The target was superoxide dismutase from a Roseiflexaceae bacterium, possibly one domain of it: MKVLIIARLRAEATAERIAPHIRAQAAAVWHTYKSNQLREMYYWANENKPGGAVLVYETGTVEAARDLAQSLPIAQAELVDVEVYVLEPYLNVEALFAASGEPINA

The starting binder was a nanobody, numbered here sequentially along the chain: QVQLQESGGGLVQAGGSLRLSCKASGISLKGIFVTWYRQAPGKERELVALILSKRFSMTVDSVKGRFTISRDNVQNTVYLEMNNLKPEDTAVYYCNADDLRRDVEYWGQGTQVTVSS

The site combined a helical face of the target, from Ala15 to Trp30, with a neighbouring strand patch around Tyr43, Pro50 and Gly52. The nanobody's CDR2 spanned both, while its CDR3 met the helix, with Asp98 and Asp103 forming salt bridges to target Arg23. All structures and binding effects here are computed estimates that only experiments could confirm.

The first mutant carried S53L, replacing a CDR2 serine that grazed target Tyr43. It ranked worse than the parent. The leucine did settle against Tyr43, but binder Phe56 lost target Gly52, suggesting that the added bulk disturbed the loop.

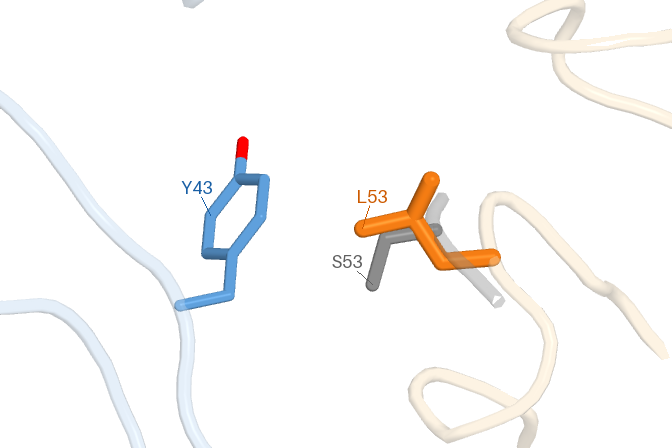
S53L beside target Tyr43, with the old side chain gray, the new one orange and target residues blue. Each close-up shows one of several predicted models, with close polar atoms joined by dashes; a bond that most other predictions lack is treated as absent in the text.

L52V, S57I and T59F came together in CDR2. Leu52 had rested on target Ile22 and Tyr43, while Ser57 and Thr59 brushed target Pro50 and Ala15, respectively. Predicted affinity fell. Val52 kept only Tyr43, the other new side chains stayed peripheral, and binder Leu50 lost target Ala19. Thinner packing on the helix was a plausible cause, though no single replacement could be blamed.

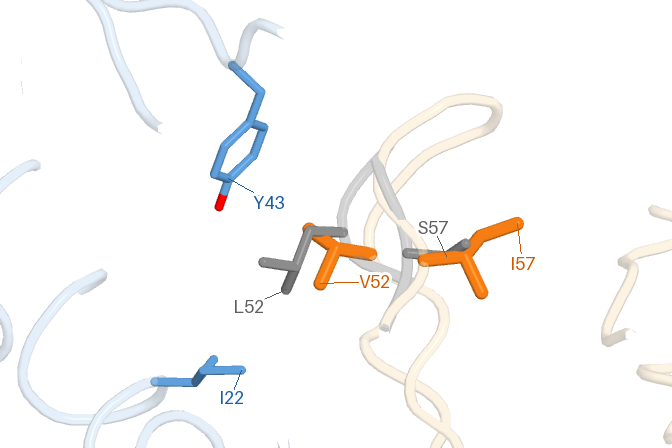
L52V and S57I, with target Ile22 and Tyr43.

Another mutant combined L52E with L100Q and E105D in CDR3. Leu52 had bridged target Ile22 and Tyr43, Leu100 lay against target Arg23 and Ala26, and Glu105 skimmed Arg23. The predicted effect was strongly negative. Glu52 hydrogen-bonded to Tyr43 but gave up Ile22, while Gln100 and Asp105 kept the old contacts. Binder Phe56 shifted from target Pro50 and Gly52 to Ile18, and the backbone of binder Val104 gained a hydrogen bond to Arg23. The new bonds probably could not repay the cost of burying polar groups where leucines had been.

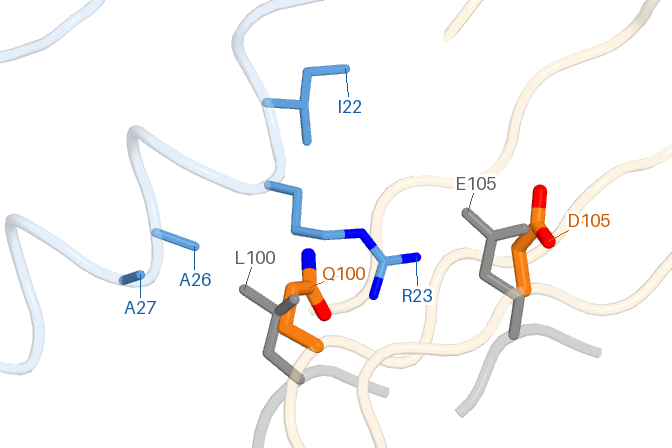
L100Q and E105D, with target Ile22, Arg23, Ala26 and Ala27.

F56L replaced the CDR2 ring that covered target Tyr43, Pro50 and Gly52. Computed binding went down. Leucine held Tyr43 and Pro50 but missed Gly52, and binder Leu52 came off target Ile22. A broad, flat ring seemed to fit this patch better than a branched chain.

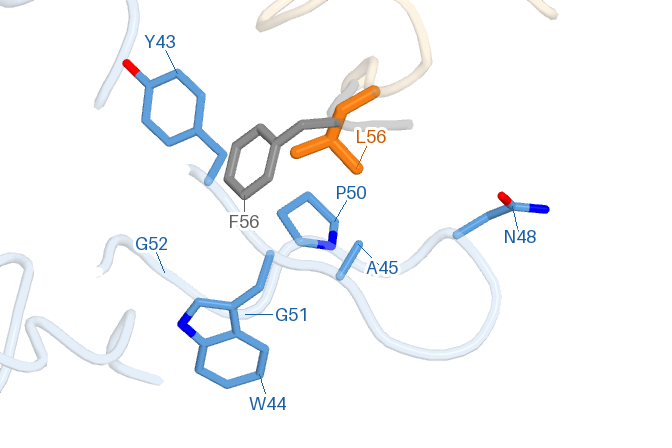
F56L, with target residues including Tyr43, Pro50 and Gly52.

L50N, S53G and D103F were tried together. Leu50 had covered target Ala19 and Ile22, Ser53 sat at the edge of target Tyr43, and Asp103 paired with target Arg23. The mutant ranked far worse, and could not be placed reliably on the target. Losing a hydrophobic side chain, loosening the loop and removing a salt bridge could each have contributed.

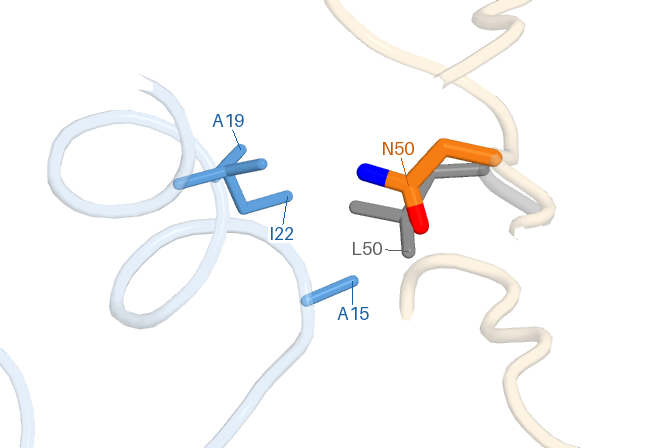
L50N near target Ala15, Ala19 and Ile22, with the mutant laid onto the parent's pose.

L52V was then made alone, shortening the leucine between target Ile22 and Tyr43. The predicted effect was negative. Valine retained Tyr43 but lost Ile22, apparently lacking the reach to span helix and strand.

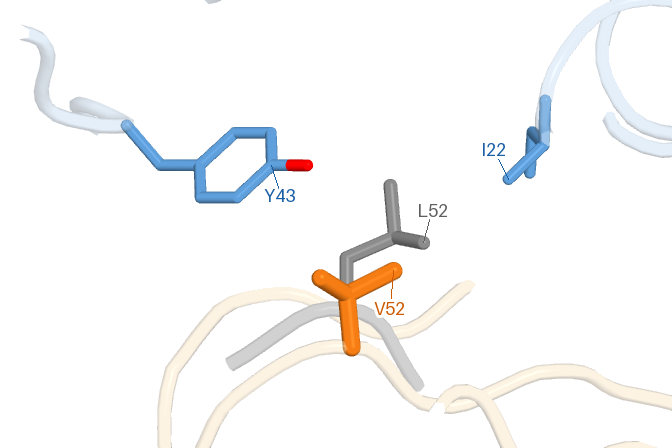
L52V, with target Ile22 and Tyr43.

L50I changed the branching of the CDR2 residue lying over target Ala19 and Ile22. Predicted affinity was essentially unchanged, and the parent was kept. Isoleucine held Ile22 without Ala19, which suggested that the Ala19 contact mattered little.

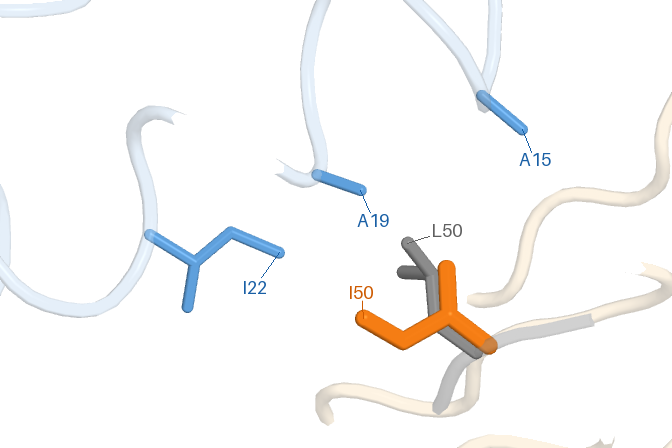
L50I, with target Ala15, Ala19 and Ile22.

In CDR1, F33T replaced a ring that leaned on target Ile22 and Ala26. Predicted affinity rose, and this mutant became the parent. Threonine only grazed Ile22, and framework Leu47 of the binder lost target Ala15, so the contacts did not explain the gain. The ring may have crowded the helix.

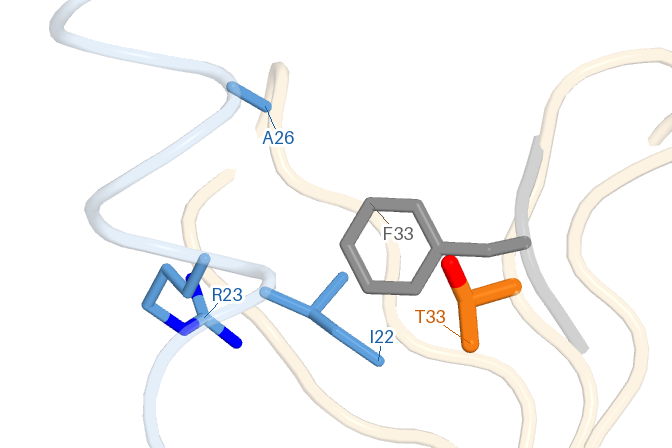
F33T, with target Ile22, Arg23 and Ala26.

On this parent, L52V again replaced the leucine touching target Ile22 and Tyr43. It ranked worse. Valine fell short of Ile22 as before, and binder Ser53, which now lay against Tyr43 in the parent, lost that contact. The preference for leucine seemed independent of the residue at binder position 33.

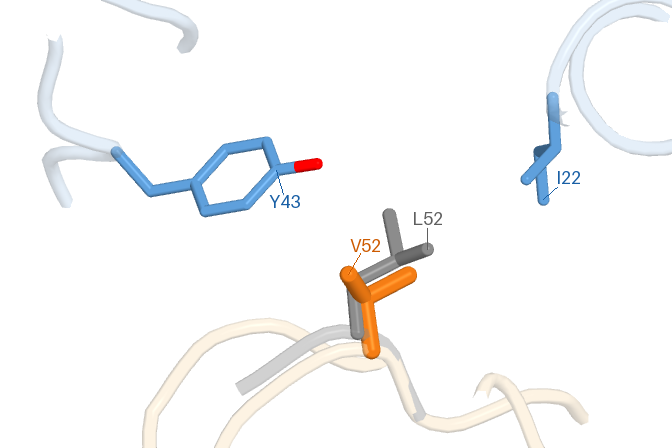
L52V in the Thr33 background, with target Ile22 and Tyr43.

The next mutant carried L52D, S53M and R101A. Leu52 had contacted target Ile22 and Tyr43, Ser53 lay against Tyr43, and Arg101 in CDR3 had no lasting partner on the target. Computed binding went down sharply, and no dependable binding mode emerged. A carboxylate at a hydrophobic spot and extra bulk beside it were both suspects, but their effects could not be separated.

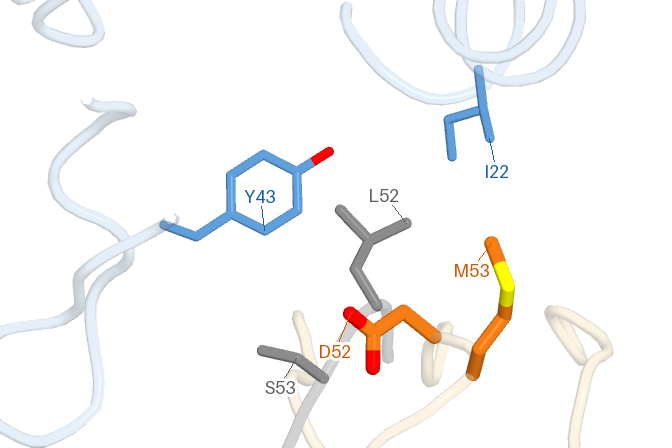
L52D and S53M, with target Ile22 and Tyr43.

L52A cut the side chain between target Ile22 and Tyr43 back to a methyl group. Predicted affinity fell. Alanine still touched Tyr43 and binder Leu47 regained target Ala15, but this apparently did not make up for losing Ile22.

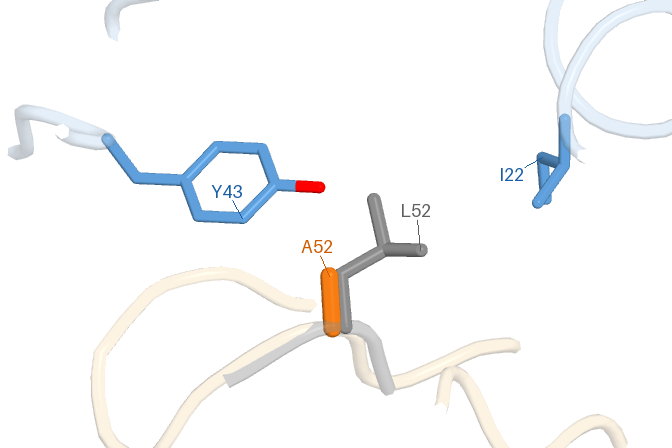
L52A, with target Ile22 and Tyr43.

L52G removed that same side chain from target Ile22 and Tyr43 altogether. This mutant ranked far worse. Glycine held neither residue, binder Ser53 left Tyr43, and binder Phe56 lost target Gly52 and Leu9, a contact it had in this parent. Binder Leu47 picked up target Ala15 and Ala19. The spreading losses suggested that Leu52 also helped hold CDR2 in place.

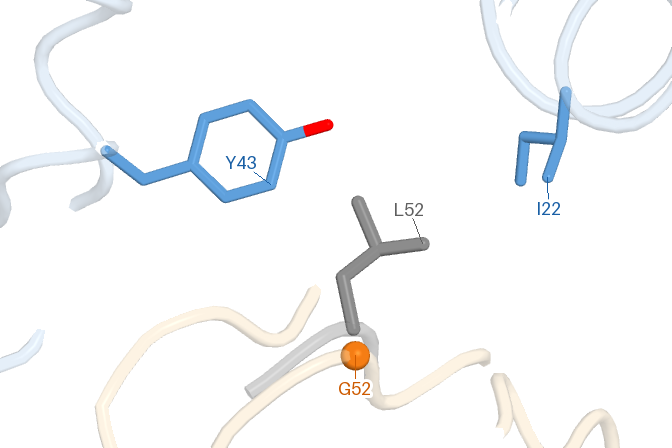
L52G, with target Ile22 and Tyr43.

In CDR3, L100W replaced a leucine that in this parent lay only against target Arg23. Computed binding went up, and the replacement was carried forward. Tryptophan stretched along target Arg23, Ala26 and Ala27 to Trp30. Elsewhere, binder Phe56 traded target Leu9 for Trp44, and binder Ser53 eased off target Tyr43. The small alanines probably left a shallow hydrophobic shelf that the indole could cover.

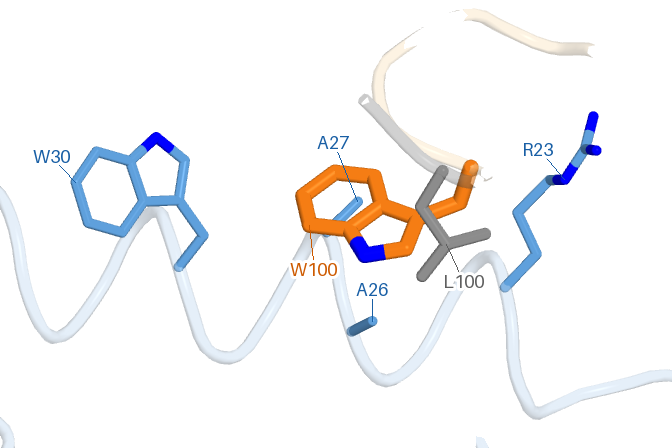
L100W, with target Arg23, Ala26, Ala27 and Trp30.

S57I, T59R and R101A were then combined. Ser57 had lightly touched target Pro50, Thr59 had brushed target Ala15, and Arg101 made no persistent contact. The predicted effect was positive, and all three passed into the new parent. Ile57 still only skimmed Pro50, Arg59 grazed Ala15 and target Asn48, Ala101 stayed clear, and binder Met58 lost target Thr14. These contacts offered no clear explanation, and no one replacement could take the credit.

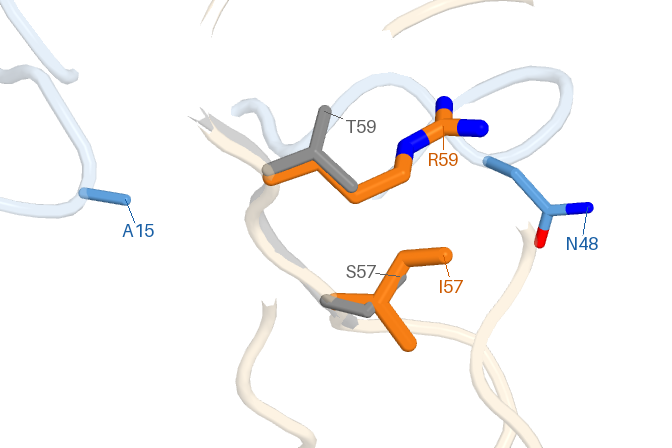
T59R and S57I, with target Ala15 and Asn48.

G31D, W100F and V104T altered CDR1 and CDR3. Gly31 had no regular target partner, Trp100 covered the helix from target Arg23 to Trp30, and the Val104 backbone hydrogen-bonded to Arg23. The mutant ranked worse. Phe100 contacted target Ile22, Arg23 and Ala26, with a backbone hydrogen bond to Arg23, but no longer reached Ala27 or Trp30. Thr104 lost its hydrogen bond, Asp31 stayed unengaged, and binder Thr33 slipped off Ile22, which it had rested on in the parent. The shorter reach of the ring was a likely contributor, though it was not tested alone.

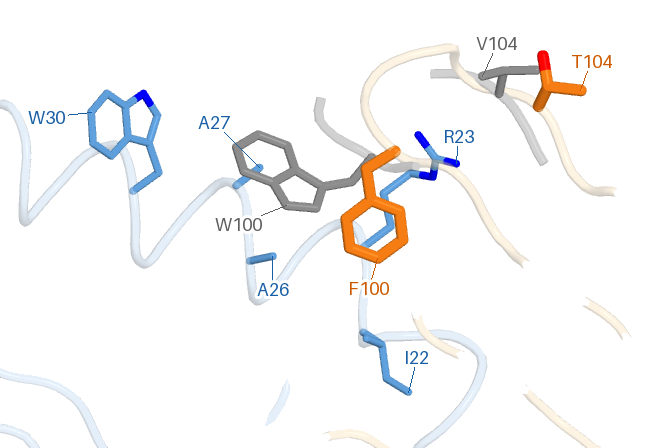
W100F and V104T, with target Ile22, Arg23, Ala26, Ala27 and Trp30.

S53M by itself replaced the serine at the margin of target Tyr43. Predicted affinity fell steeply. Methionine found no stable partner, binder Leu52 lost both target Ile22 and Tyr43, and binder Thr33 lost Ile22, which Trp100 now touched. As with leucine at this position, a larger side chain appeared to unsettle CDR2.

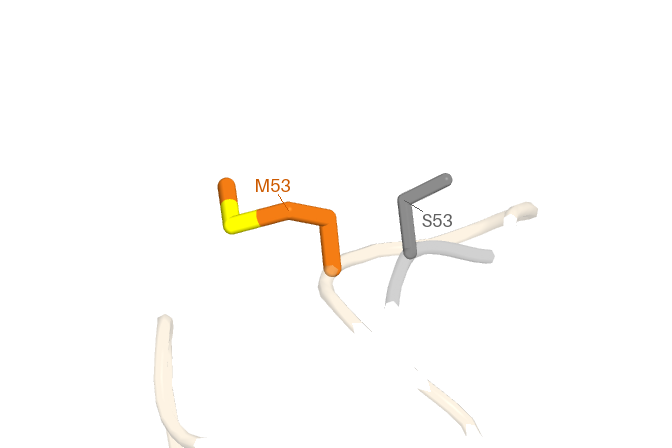
S53M, with the parent laid onto the mutant's pose and no target residue near enough to draw.

K54E reversed the charge of a CDR2 residue that made no sustained contact with the target. The predicted effect was neutral, and the parent stayed. Glutamate was equally unengaged, as might be expected of a position facing solvent.

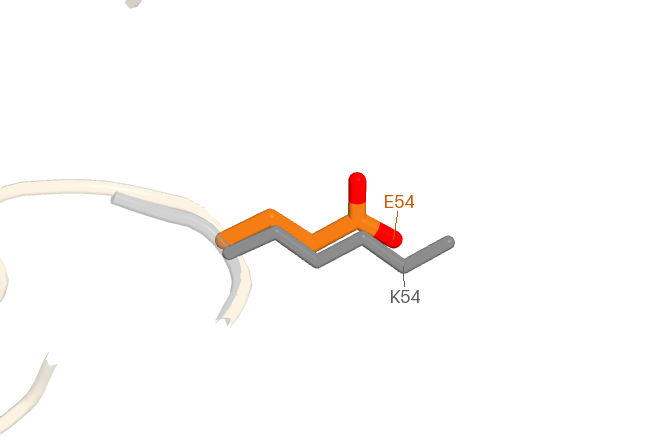
K54E, with no target residue near enough to draw.

F56Y added a hydroxyl to the ring lying on target Tyr43, Trp44, Pro50 and Gly52. It ranked about level with the parent and was not adopted. Tyrosine kept the same partners, and binder Met58 gained Pro50. The ring seemed to be what mattered, with the hydroxyl merely tolerated.

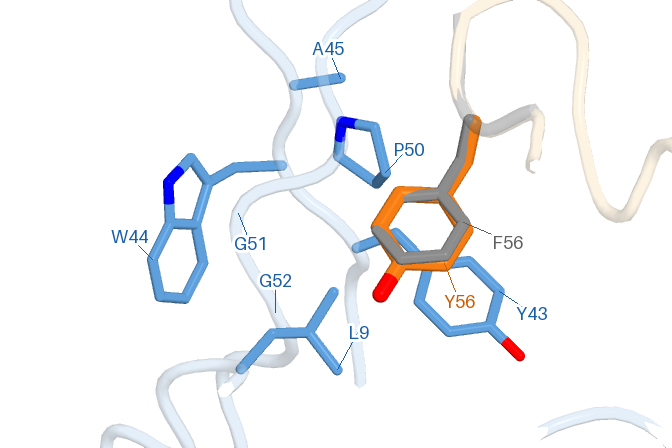
F56Y, with target residues including Tyr43, Trp44, Pro50 and Gly52.

The best design carried F33T, S57I, T59R, L100W and R101A. It ranked far better than the start, with a confidently predicted interface: QVQLQESGGGLVQAGGSLRLSCKASGISLKGITVTWYRQAPGKERELVALILSKRFIMRVDSVKGRFTISRDNVQNTVYLEMNNLKPEDTAVYYCNADDWARDVEYWGQGTQVTVSS

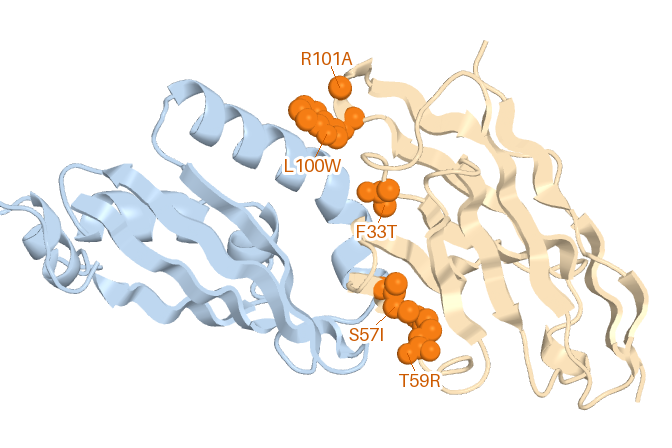
The final complex, with the target pale blue, the binder pale orange and side chains differing from the start as orange spheres.

For this target, the predictions favored hydrophobic cover across helix and strand. In the binder, that meant leucine at 52 to bridge target Ile22 and Tyr43, phenylalanine or tyrosine at 56 over the patch from Tyr43 to Gly52, and tryptophan at 100 to reach along the helix to Trp30. Position 50 accepted leucine or isoleucine against target Ile22, and threonine was preferred to phenylalanine at 33. Binder Asp98, Asp103 and the Val104 backbone engaged target Arg23, while binder Leu47, Met58 and Val60 covered the start of the helix, though none of these was tested alone. Ile57, Arg59 and Ala101 were favored only as a set, and position 54 took either charge.

The predictions argued against shortening binder Leu52, enlarging Ser53 or removing the ring at 56. Acidic residues at 52 also looked unpromising, although they appeared only alongside other replacements.